User: The target is a KTSC domain-containing protein from a Bacillota bacterium: MNVMYSVEDFFVRIRQDAGKLKVTVWNSVGDKVVSDYVSAASLDKVWNNISKASSEAVVESIKERMK
The starting binder is an antibody Fv: VH: EVKLLESGPGLVQPSQTLSLTCTVSGFSLTSYSVSWVRQPPGKGLEWIAAILANGDTYYNSALKSRLSINRDTSKSQVFLKMNSLQTEDTAIYFCTRLHLLTDSLYWGPGTMVTVSS VL: DIQMTQSPPSLSASLGDKVTITCQASQDLDGLLAWYQQKPGKAPRQLIRYADILTLGTPSRFSGSGSGRDFSFSISNVASEDIASYYCLQFNGGHTFGAGTKLEIK

Folding the sequences together gives this model.
Amino acid sequence: MNVMYSVEDFFVRIRQDAGKLKVTVWNSVGDKVVSDYVSAASLDKVWNNISKASSEAVVESIKERMK
Amino acid sequence: EVKLLESGPGLVQPSQTLSLTCTVSGFSLTSYSVSWVRQPPGKGLEWIAAILANGDTYYNSALKSRLSINRDTSKSQVFLKMNSLQTEDTAIYFCTRLHLLTDSLYWGPGTMVTVSS
Amino acid sequence: DIQMTQSPPSLSASLGDKVTITCQASQDLDGLLAWYQQKPGKAPRQLIRYADILTLGTPSRFSGSGSGRDFSFSISNVASEDIASYYCLQFNGGHTFGAGTKLEIK
């Protein structure tokens, strides 16, 4: 998977990296607010950290694309 | 329909403070960031400040000591202040929604600011 | 801050030519660069986003390419309506426009 899209005022990139997904999130002025790995087995703490650094809508968009 | 419209004083004197207003419609300031971009006559574009949907502010580092950006989300207005004006600050000032990945291409028509004695 | 070096500052082309404009950044942009067109007396218009994706309504004769620090913008089959100034804009930490390229048709 290698996708780039926007959610609210953020832009999100998801790419395959060594059997995991690398998620990068930038705000609208290009500060990188998330740079982390995720999978279907990721703990709630991981998702909560992404949500705090960006938004819940960003987290939901990533989960939707992992299906 | 998304619109942005700048208003300002037109003519100001050196050392005075510039106050500009961007009035927006068709979107919420809590959903999208707004930037100010200026262009001196016959010259290129210069991004100067932004206020994000979450209220965080960002400034061009060369101008930061003289700039302040604020908003009133209930009135759909973004405000730019620039202190200690110089003749080099003469430019058309635009407010705009700058975003890399959306087809949102909304710029105001710009307002001319002339700094002259 | 990220510096942007845009070249050339001006160029003159004949109708039907292909022209290329470049922008070089002082650091890696991770593809976070857009290209804008500004016609005389008008506000700028985005033509290309994320280095190489055409913004809706951009004619296919426009293209962008590049990665890292080095980016190019091309117009194939230049037309009279392409008389404008062109700017790159980086989005990887604040915003910085290139100095611009004025295109004239001879």
């Amino acid at each position: 998977m290698n996708v780039m899209y926007s959610v609210e005022d953020f832009f999100v990139r998801i790419r395959q990296d060594a059997g995991k997904l690398k998620v990068t999130v930038w705000n609208s002025v290009g500060d990188k607010v998330v740079s982390d790995y995720v999978s279907a087995a990721s703990l709630d703490k991981v998702w909560n950290n992404i949500s705090k650094a960006s938004s819940e809508a960003v987290v939901e968009s990533i989960k939707e694309r992992m299906k | 329909e998304v619109k942005l419209l700048e208003s300002g004083p037109g003519l100001v004197q050196p050392s005075q403070t510039l106050s500009l207003t961007c009035t927006v419609s068709g979107f919420s300031l809590t959903s999208y960031s707004v930037s100010w971009v200026r262009q001196p006559p016959g010259k290129g574009l210069e991004w100067i400040a932004a206020i994000l949907a979450n209220g965080d502010t960002y400034y061009n580092s060369a101008l930061k000591s003289r700039l302040s950006i604020n908003r009133d989300t209930s009135k759909s207005q973004v405000f730019l202040k620039m202190n200690s004006l110089q003749t080099e600050d003469t430019a058309i000032y635009f407010c705009t929604r700058l975003h890399l990945l959306t087809d949102s291409l909304y710029w105001g028509p710009g307002t001319m600011v002339t700094v002259s004695s | 801050d990220i510096q942007m070096t845009q070249s050339p500052p001006s160029l003159s082309a004949s109708l039907g030519d292909k022209v290329t404009i470049t922008c070089q950044a002082s650091q890696d942009l991770d593809g976070l660069l857009a290209w804008y067109q500004q016609k005389p007396g008008k506000a700028p218009r985005q033509l290309i986003r994320y280095a190489d994706i055409l913004t809706l309504g951009t004619p296919s004769r426009f293209s962008g390419s590049g990665s890292g620090r080095d980016f190019s913008f091309s117009i194939s089959n230049v037309a009279s309506e392409d008389i404008a100034s062109y700017y790159c804009l980086q989005f990887n930490g604040g915003h910085t426009f290139g100095a611009g390229t004025k295109l004239e048709i001879k």
Where does it sit?

Expert: It covers strands bearing the target's M4, Y5, S6, F10, F11, R13, R15 and W26, and loops bearing E8, D9 and N27 through K32. All structures and binding outcomes here are computed predictions, not measurements.

Numbering runs sequentially along each chain. Antibody residues are marked heavy or light, and the rest belong to the target. Each design is compared with the parent, the best design so far.

User: What verdict would you give heavy L101A + light G94R for binding?

Expert: Neutral; predicted binding is flat, and the parent stays. In CDR-H3, alanine gives up leucine's contacts with M4, Y5 and F11 and only grazes S6. In CDR-L3, arginine keeps glycine's backbone hydrogen bond with V29 and adds a salt bridge to D31. Light L32 also reaches M4, so gains may offset losses.

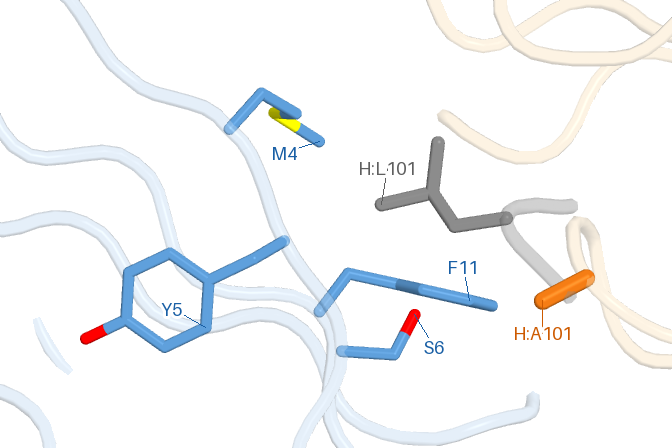
Heavy L101A beside M4, Y5, S6 and F11, with the old side chain gray, the new one orange and target residues blue. These views use one predicted model apiece and draw its polar contacts as dashes; the text follows the consensus of the predictions, so the two can differ.

User: Is heavy S33T + light F91Y a neutral change?

Expert: No, it is predicted to be detrimental, and both mutations are dropped. In CDR-H1, threonine preserves serine's hydrogen bonds to D9 and S28. In CDR-L3, tyrosine loses phenylalanine's faint contact with F11 and S28. Heavy L100 leaves F11, and heavy L101 leaves M4 and Y5. That thinner hydrophobic contact may be the cost, though neither mutation can be singled out.

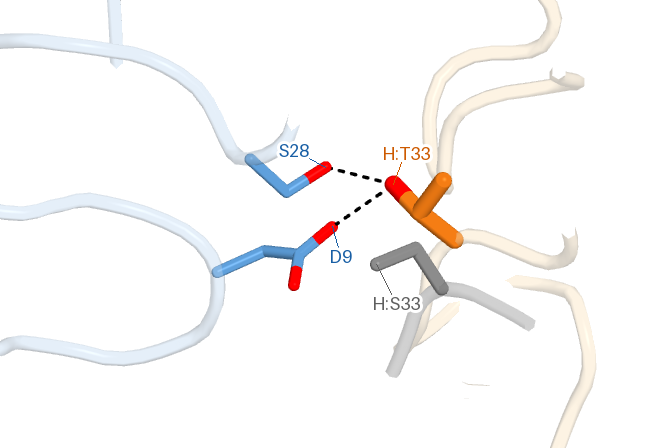
Heavy S33T with the target's D9 and S28.

User: Is heavy L101F + light G93V a weaker or stronger partner?

Expert: Weaker, the prediction suggests, so the parent stays. Phenylalanine retains only F11 from leucine's patch, and heavy L100 comes off F11. Valine in CDR-L3, like glycine, only skims the target loop around V29. The bulkier pair may fit less snugly.

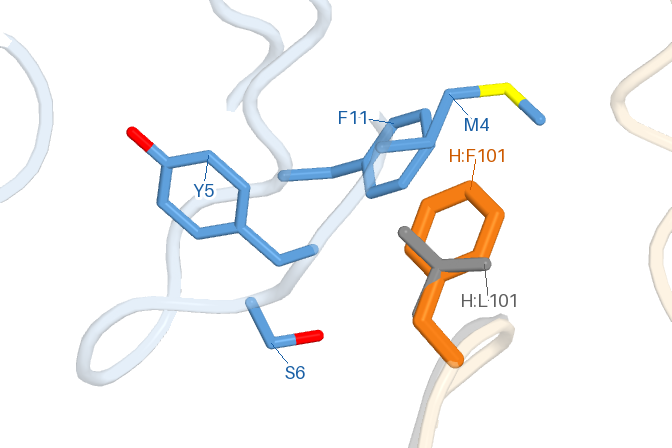
Heavy L101F beside the target's M4, Y5, S6 and F11.

User: Could you say whether heavy S33T + light D30S is favourable?

Expert: It is predicted to be unfavourable and is set aside. The complex has no reliable placement, so its contacts are unknown. In the parent, light D30 in CDR-L1 forms a salt bridge with R13. Uncharged serine cannot do that, a plausible cause, although threonine may contribute.

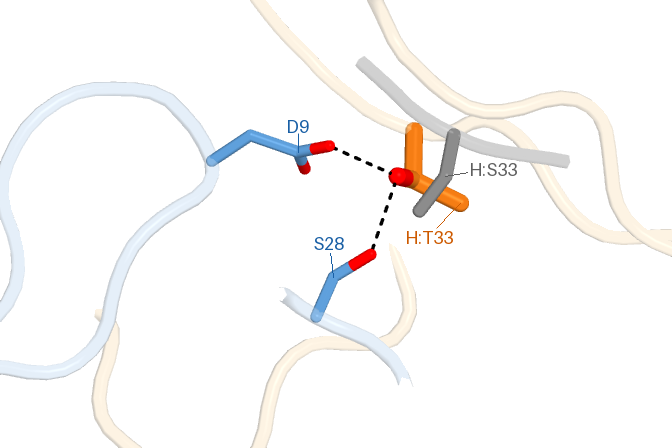
Heavy S33T shown against the target's D9 and S28.

User: Does heavy S33N lose or gain affinity relative to the parent?

Expert: It loses a great deal of predicted affinity and is discarded. Serine hydrogen-bonds to D9 and S28, with its backbone also engaging D9. With asparagine, no dependable arrangement emerges. An amide can hydrogen-bond too, but is probably too large for the space a hydroxyl fills.

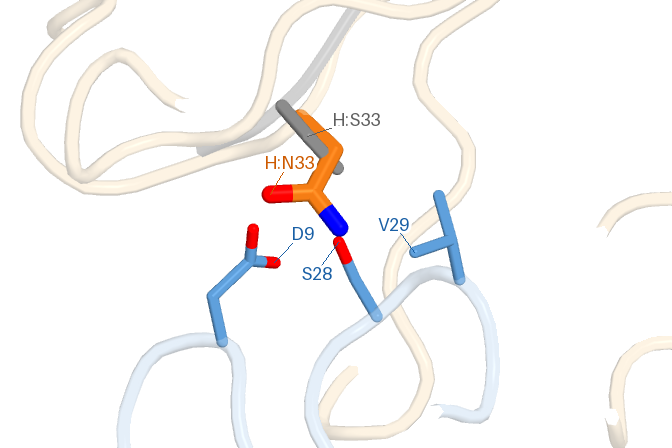
Heavy S33N laid onto the parent's pose, near D9, S28 and V29.

User: Hypothetically, would heavy S33Q make binding worse or better?

Expert: Far worse in the prediction, so serine stays. Glutamine carries its amide one carbon further out, and again the antibody finds no settled position. Extra reach seems no substitute for a compact fit between D9 and S28.

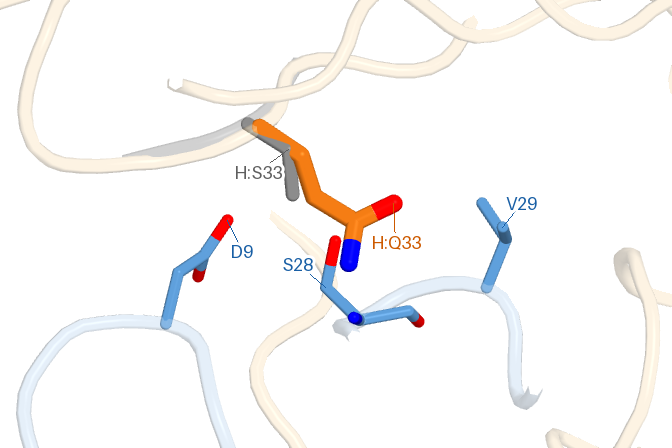
Heavy S33Q superimposed on the parent's pose, near D9, S28 and V29.

User: What is the verdict on heavy S33Q + L100M?

Expert: Unfavourable; predicted binding goes down, and neither is kept. Methionine replaces a CDR-H3 leucine that rests against F11, but the complex is too uncertain to show new contacts. Glutamine is harmful by itself, so this says little about methionine.

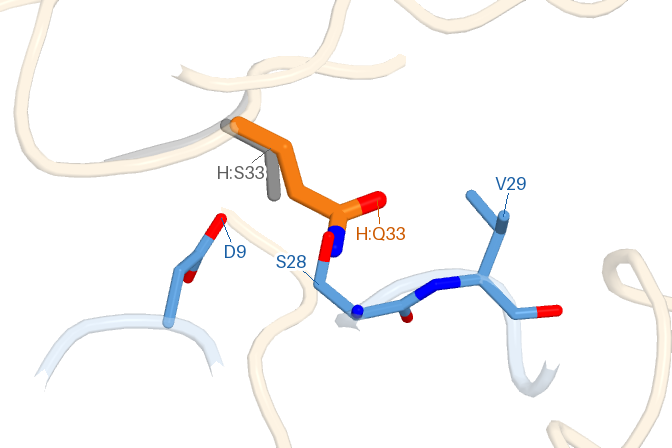
Heavy S33Q from the double mutant, laid onto the parent's pose near D9, S28 and V29.

User: Is heavy Y58K neutral as far as binding goes?

Expert: Yes, it is predicted to be neutral, and the parent stands. This CDR-H2 tyrosine hydrogen-bonds to N27 and D31 and lies against V29 and D31. Lysine keeps the V29 contact and forms a salt bridge with D31, while heavy L101 loses Y5. The charge pair seems to roughly repay what is lost.

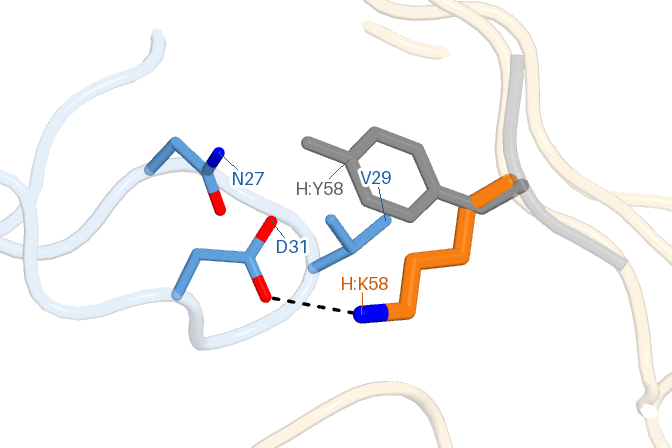
Heavy Y58K with the target's N27, V29 and D31.

User: Does heavy Y58K + light H95L make a weaker or stronger partner?

Expert: A stronger one in the prediction, and it becomes the parent. Lysine again pairs with D31. In CDR-L3, leucine gives up histidine's hydrogen bond to the S28 backbone but stays against V29, and heavy L101 gains S6. Since lysine alone is neutral, leucine makes the difference, at least in its company. A nonpolar neighbour may suit V29 better.

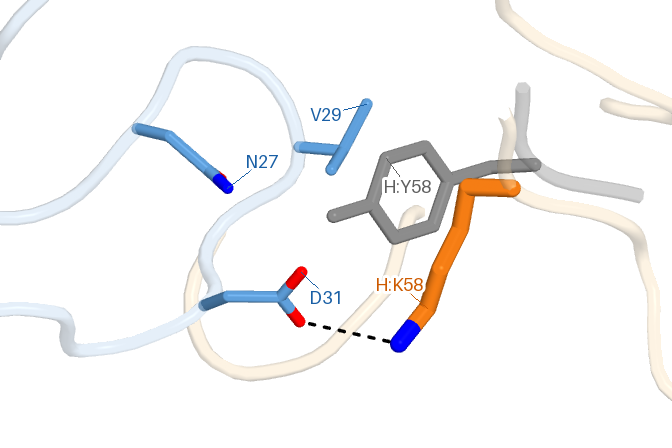
Heavy Y58K from the double mutant, beside N27, V29 and D31.

User: Is heavy S33Y + light D30T a favourable change?

Expert: No, it is predicted to be strongly unfavourable, and the parent stays. No trustworthy binding geometry emerges. Tyrosine puts a large ring where serine meets D9 and S28, and threonine removes the charge that pairs with R13. Either could hurt.

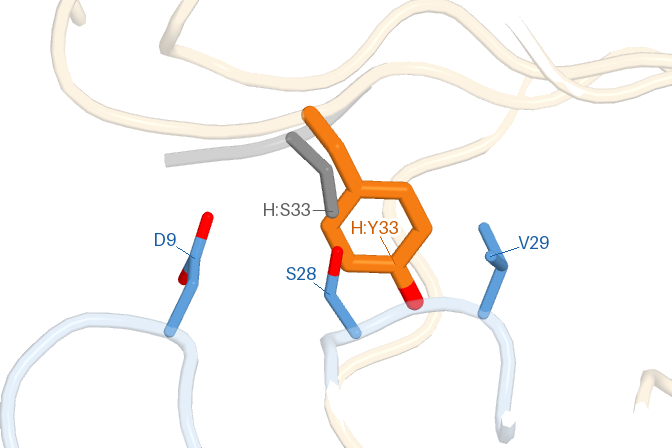
Heavy S33Y near the target's D9, S28 and V29.

User: Does heavy S33T + light L32T lose or gain affinity?

Expert: Neither, by the prediction, so it is not adopted. Heavy T33 keeps the hydrogen bonds to D9 but now simply rests against S28. In CDR-L1, threonine touches W26 as leucine does. Light D30 gains a salt bridge to the target's K32, while heavy L101 loses S6. Both threonines seem tolerable in this combination.

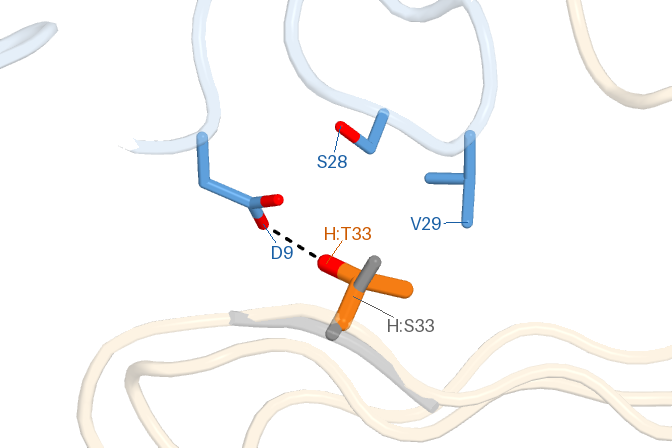
Heavy S33T beside the target's D9, S28 and V29.

User: Would heavy S33Y alone make binding worse or better?

Expert: Far worse, as modelled, and it is rejected. The antibody again lacks a convincing placement, even with light D30 intact. Tyrosine is therefore damaging by itself, probably because its ring cannot fit where serine bonds to D9 and S28.

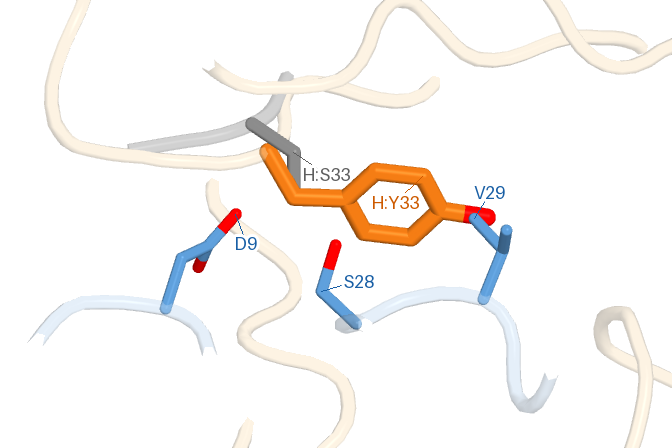
Heavy S33Y laid onto the parent's pose, near D9, S28 and V29.

User: What verdict does light Y50A get?

Expert: Neutral; predicted binding is level, and the parent keeps its tyrosine. That CDR-L2 ring leans on M4, whereas alanine makes no lasting contact. Light L32 picks up M4 instead, which may explain why the ring is dispensable.

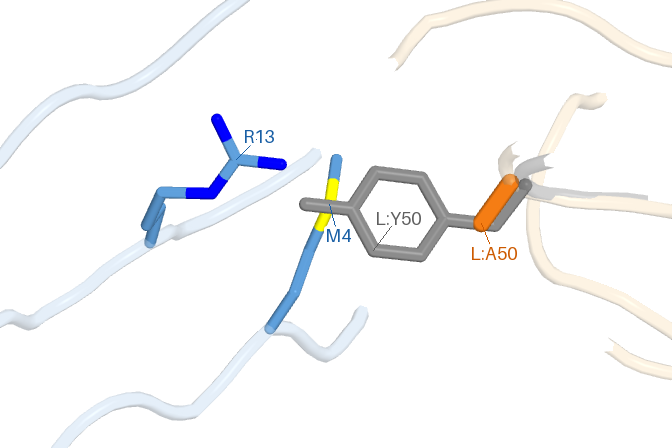
Light Y50A with the target's M4 and R13.

User: Is light D30Q a neutral change?

Expert: No, it is predicted to be detrimental, so aspartate stays. The salt bridge to R13 gives way to glancing contact with R13, W26 and K32. Heavy L52 loses N27 and light F91 loses F11, though heavy H99 gains contacts with D9 and S28. Polarity without negative charge appears insufficient beside these basic residues.

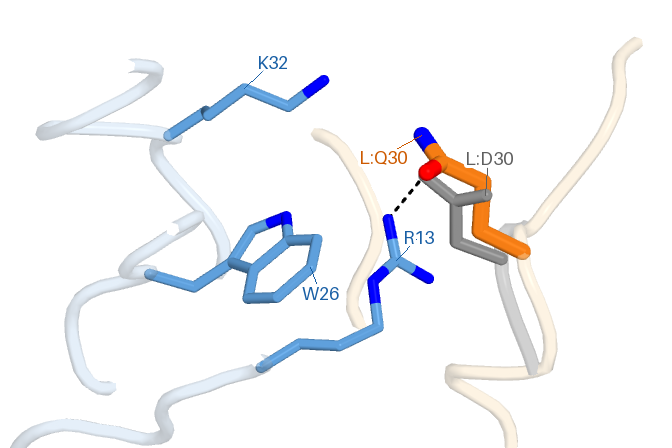
Light D30Q near the target's R13, W26 and K32.

User: Is the heavy Y32R variant a weaker or stronger partner?

Expert: Stronger, the prediction indicates, and it becomes the parent. Tyrosine in CDR-H1 only brushes E8 and D9, while arginine lies along E8 and forms a salt bridge with D9. Heavy H99 gains a hydrogen bond to the D9 backbone, and heavy K58 settles against D31. A long, positive side chain plausibly complements this acidic loop.

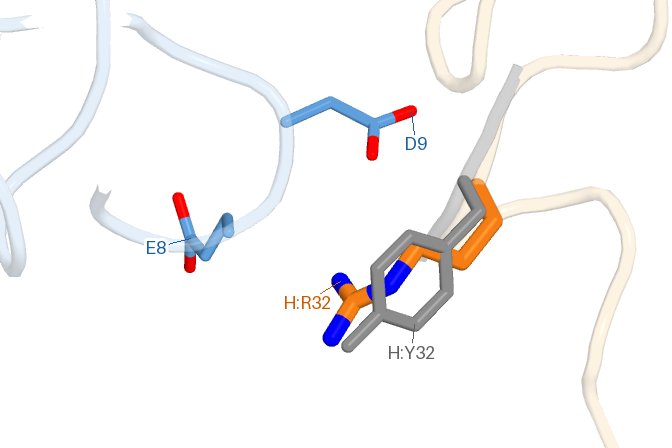
Heavy Y32R with the target's E8 and D9.

User: Could you say whether light L33I is favourable for binding?

Expert: It is predicted to be neither favourable nor harmful, and is not kept. Neither leucine nor isoleucine at this CDR-L1 position makes sustained contact with the target, so the conservative swap probably leaves the interface undisturbed.

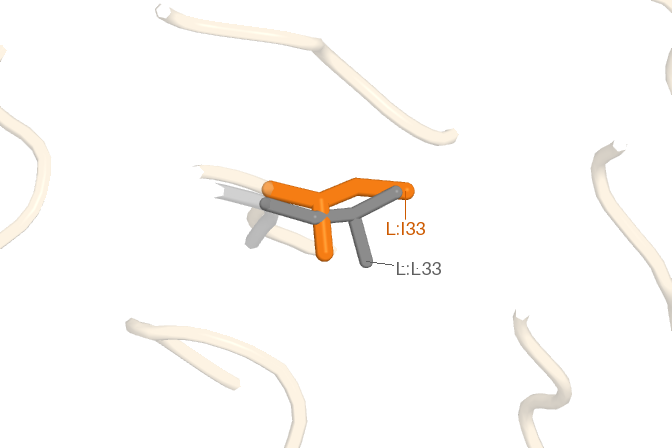
Light L33I, with no target residue close enough to be drawn.

User: Does light G94R lose or gain affinity against the parent?

Expert: It loses predicted affinity, so glycine stays. Arginine forms a salt bridge with D31, but the backbone bond to V29 disappears. Heavy K58 sits less closely against D31, and heavy H99 loses its bond to D9. Arginine keeps the V29 bond in the earlier design with heavy L101A, where heavy Y58 is present, so here it may be competing with the lysine for D31.

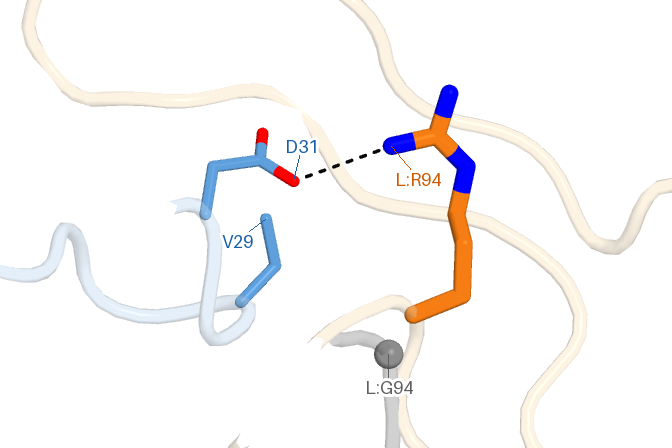
Light G94R with the target's V29 and D31.

User: Would heavy R32H + L100Y make binding worse or better?

Expert: Worse, according to the prediction, and neither is carried forward. Histidine, shorter and mostly uncharged, loses arginine's E8 contact and salt bridge, only just reaching D9. Tyrosine meets F11 as leucine does, but light F91 loses F11 and heavy H99 loses its bond to D9. The missing charge is a likely cause, though tyrosine may share the blame.

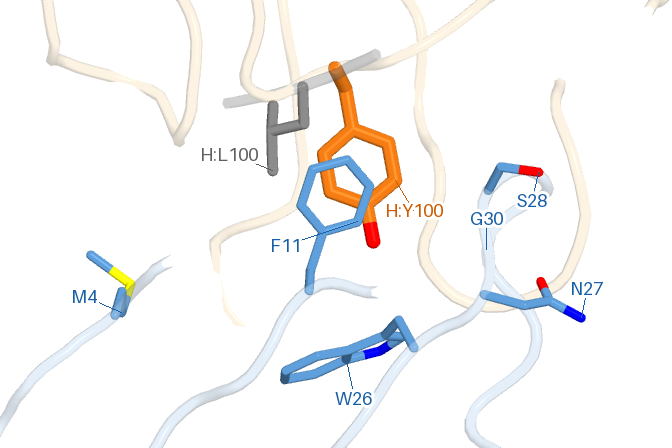
Heavy L100Y among the target's M4, F11, W26, N27, S28 and G30.

User: Which design comes out best overall?

Expert: The one with heavy Y32R + Y58K and light H95L. It is predicted to bind far better than the start, with moderate confidence in the modelled interface.
Its sequence is: VH: EVKLLESGPGLVQPSQTLSLTCTVSGFSLTSRSVSWVRQPPGKGLEWIAAILANGDTKYNSALKSRLSINRDTSKSQVFLKMNSLQTEDTAIYFCTRLHLLTDSLYWGPGTMVTVSS VL: DIQMTQSPPSLSASLGDKVTITCQASQDLDGLLAWYQQKPGKAPRQLIRYADILTLGTPSRFSGSGSGRDFSFSISNVASEDIASYYCLQFNGGLTFGAGTKLEIK

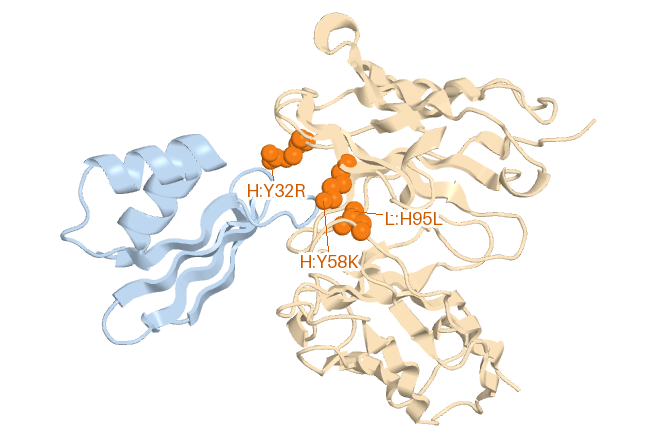
The whole final complex, with the target pale blue, the binder pale orange and side chains that differ from the start as orange spheres.

User: What does this target want from a binder?

Expert: The predictions favour matched charges around a hydrophobic patch: arginine at heavy 32 for E8 and D9, and aspartate at light 30 for R13. Lysine at heavy 58 pairs with D31, but improves predicted binding only together with leucine at light 95, near V29. Heavy 33 needs a small hydroxyl side chain for D9 and S28, with serine the safest and threonine tolerated in one combination.

Heavy L100, heavy L101 and light F91 cover F11, with heavy L101 extending across M4, Y5 and S6. Heavy L52 meets N27 and V29, light L32 meets W26, and light G93 and G94 bond backbone to backbone with the target's G30 and V29. Light Y50 appears expendable.

The predictions argue against amides or a large ring at heavy 33, removing the charge at light 30, and adding arginine at light 94 when heavy K58 already serves D31. Larger aromatics around F11 show no benefit, although they appear only alongside other mutations.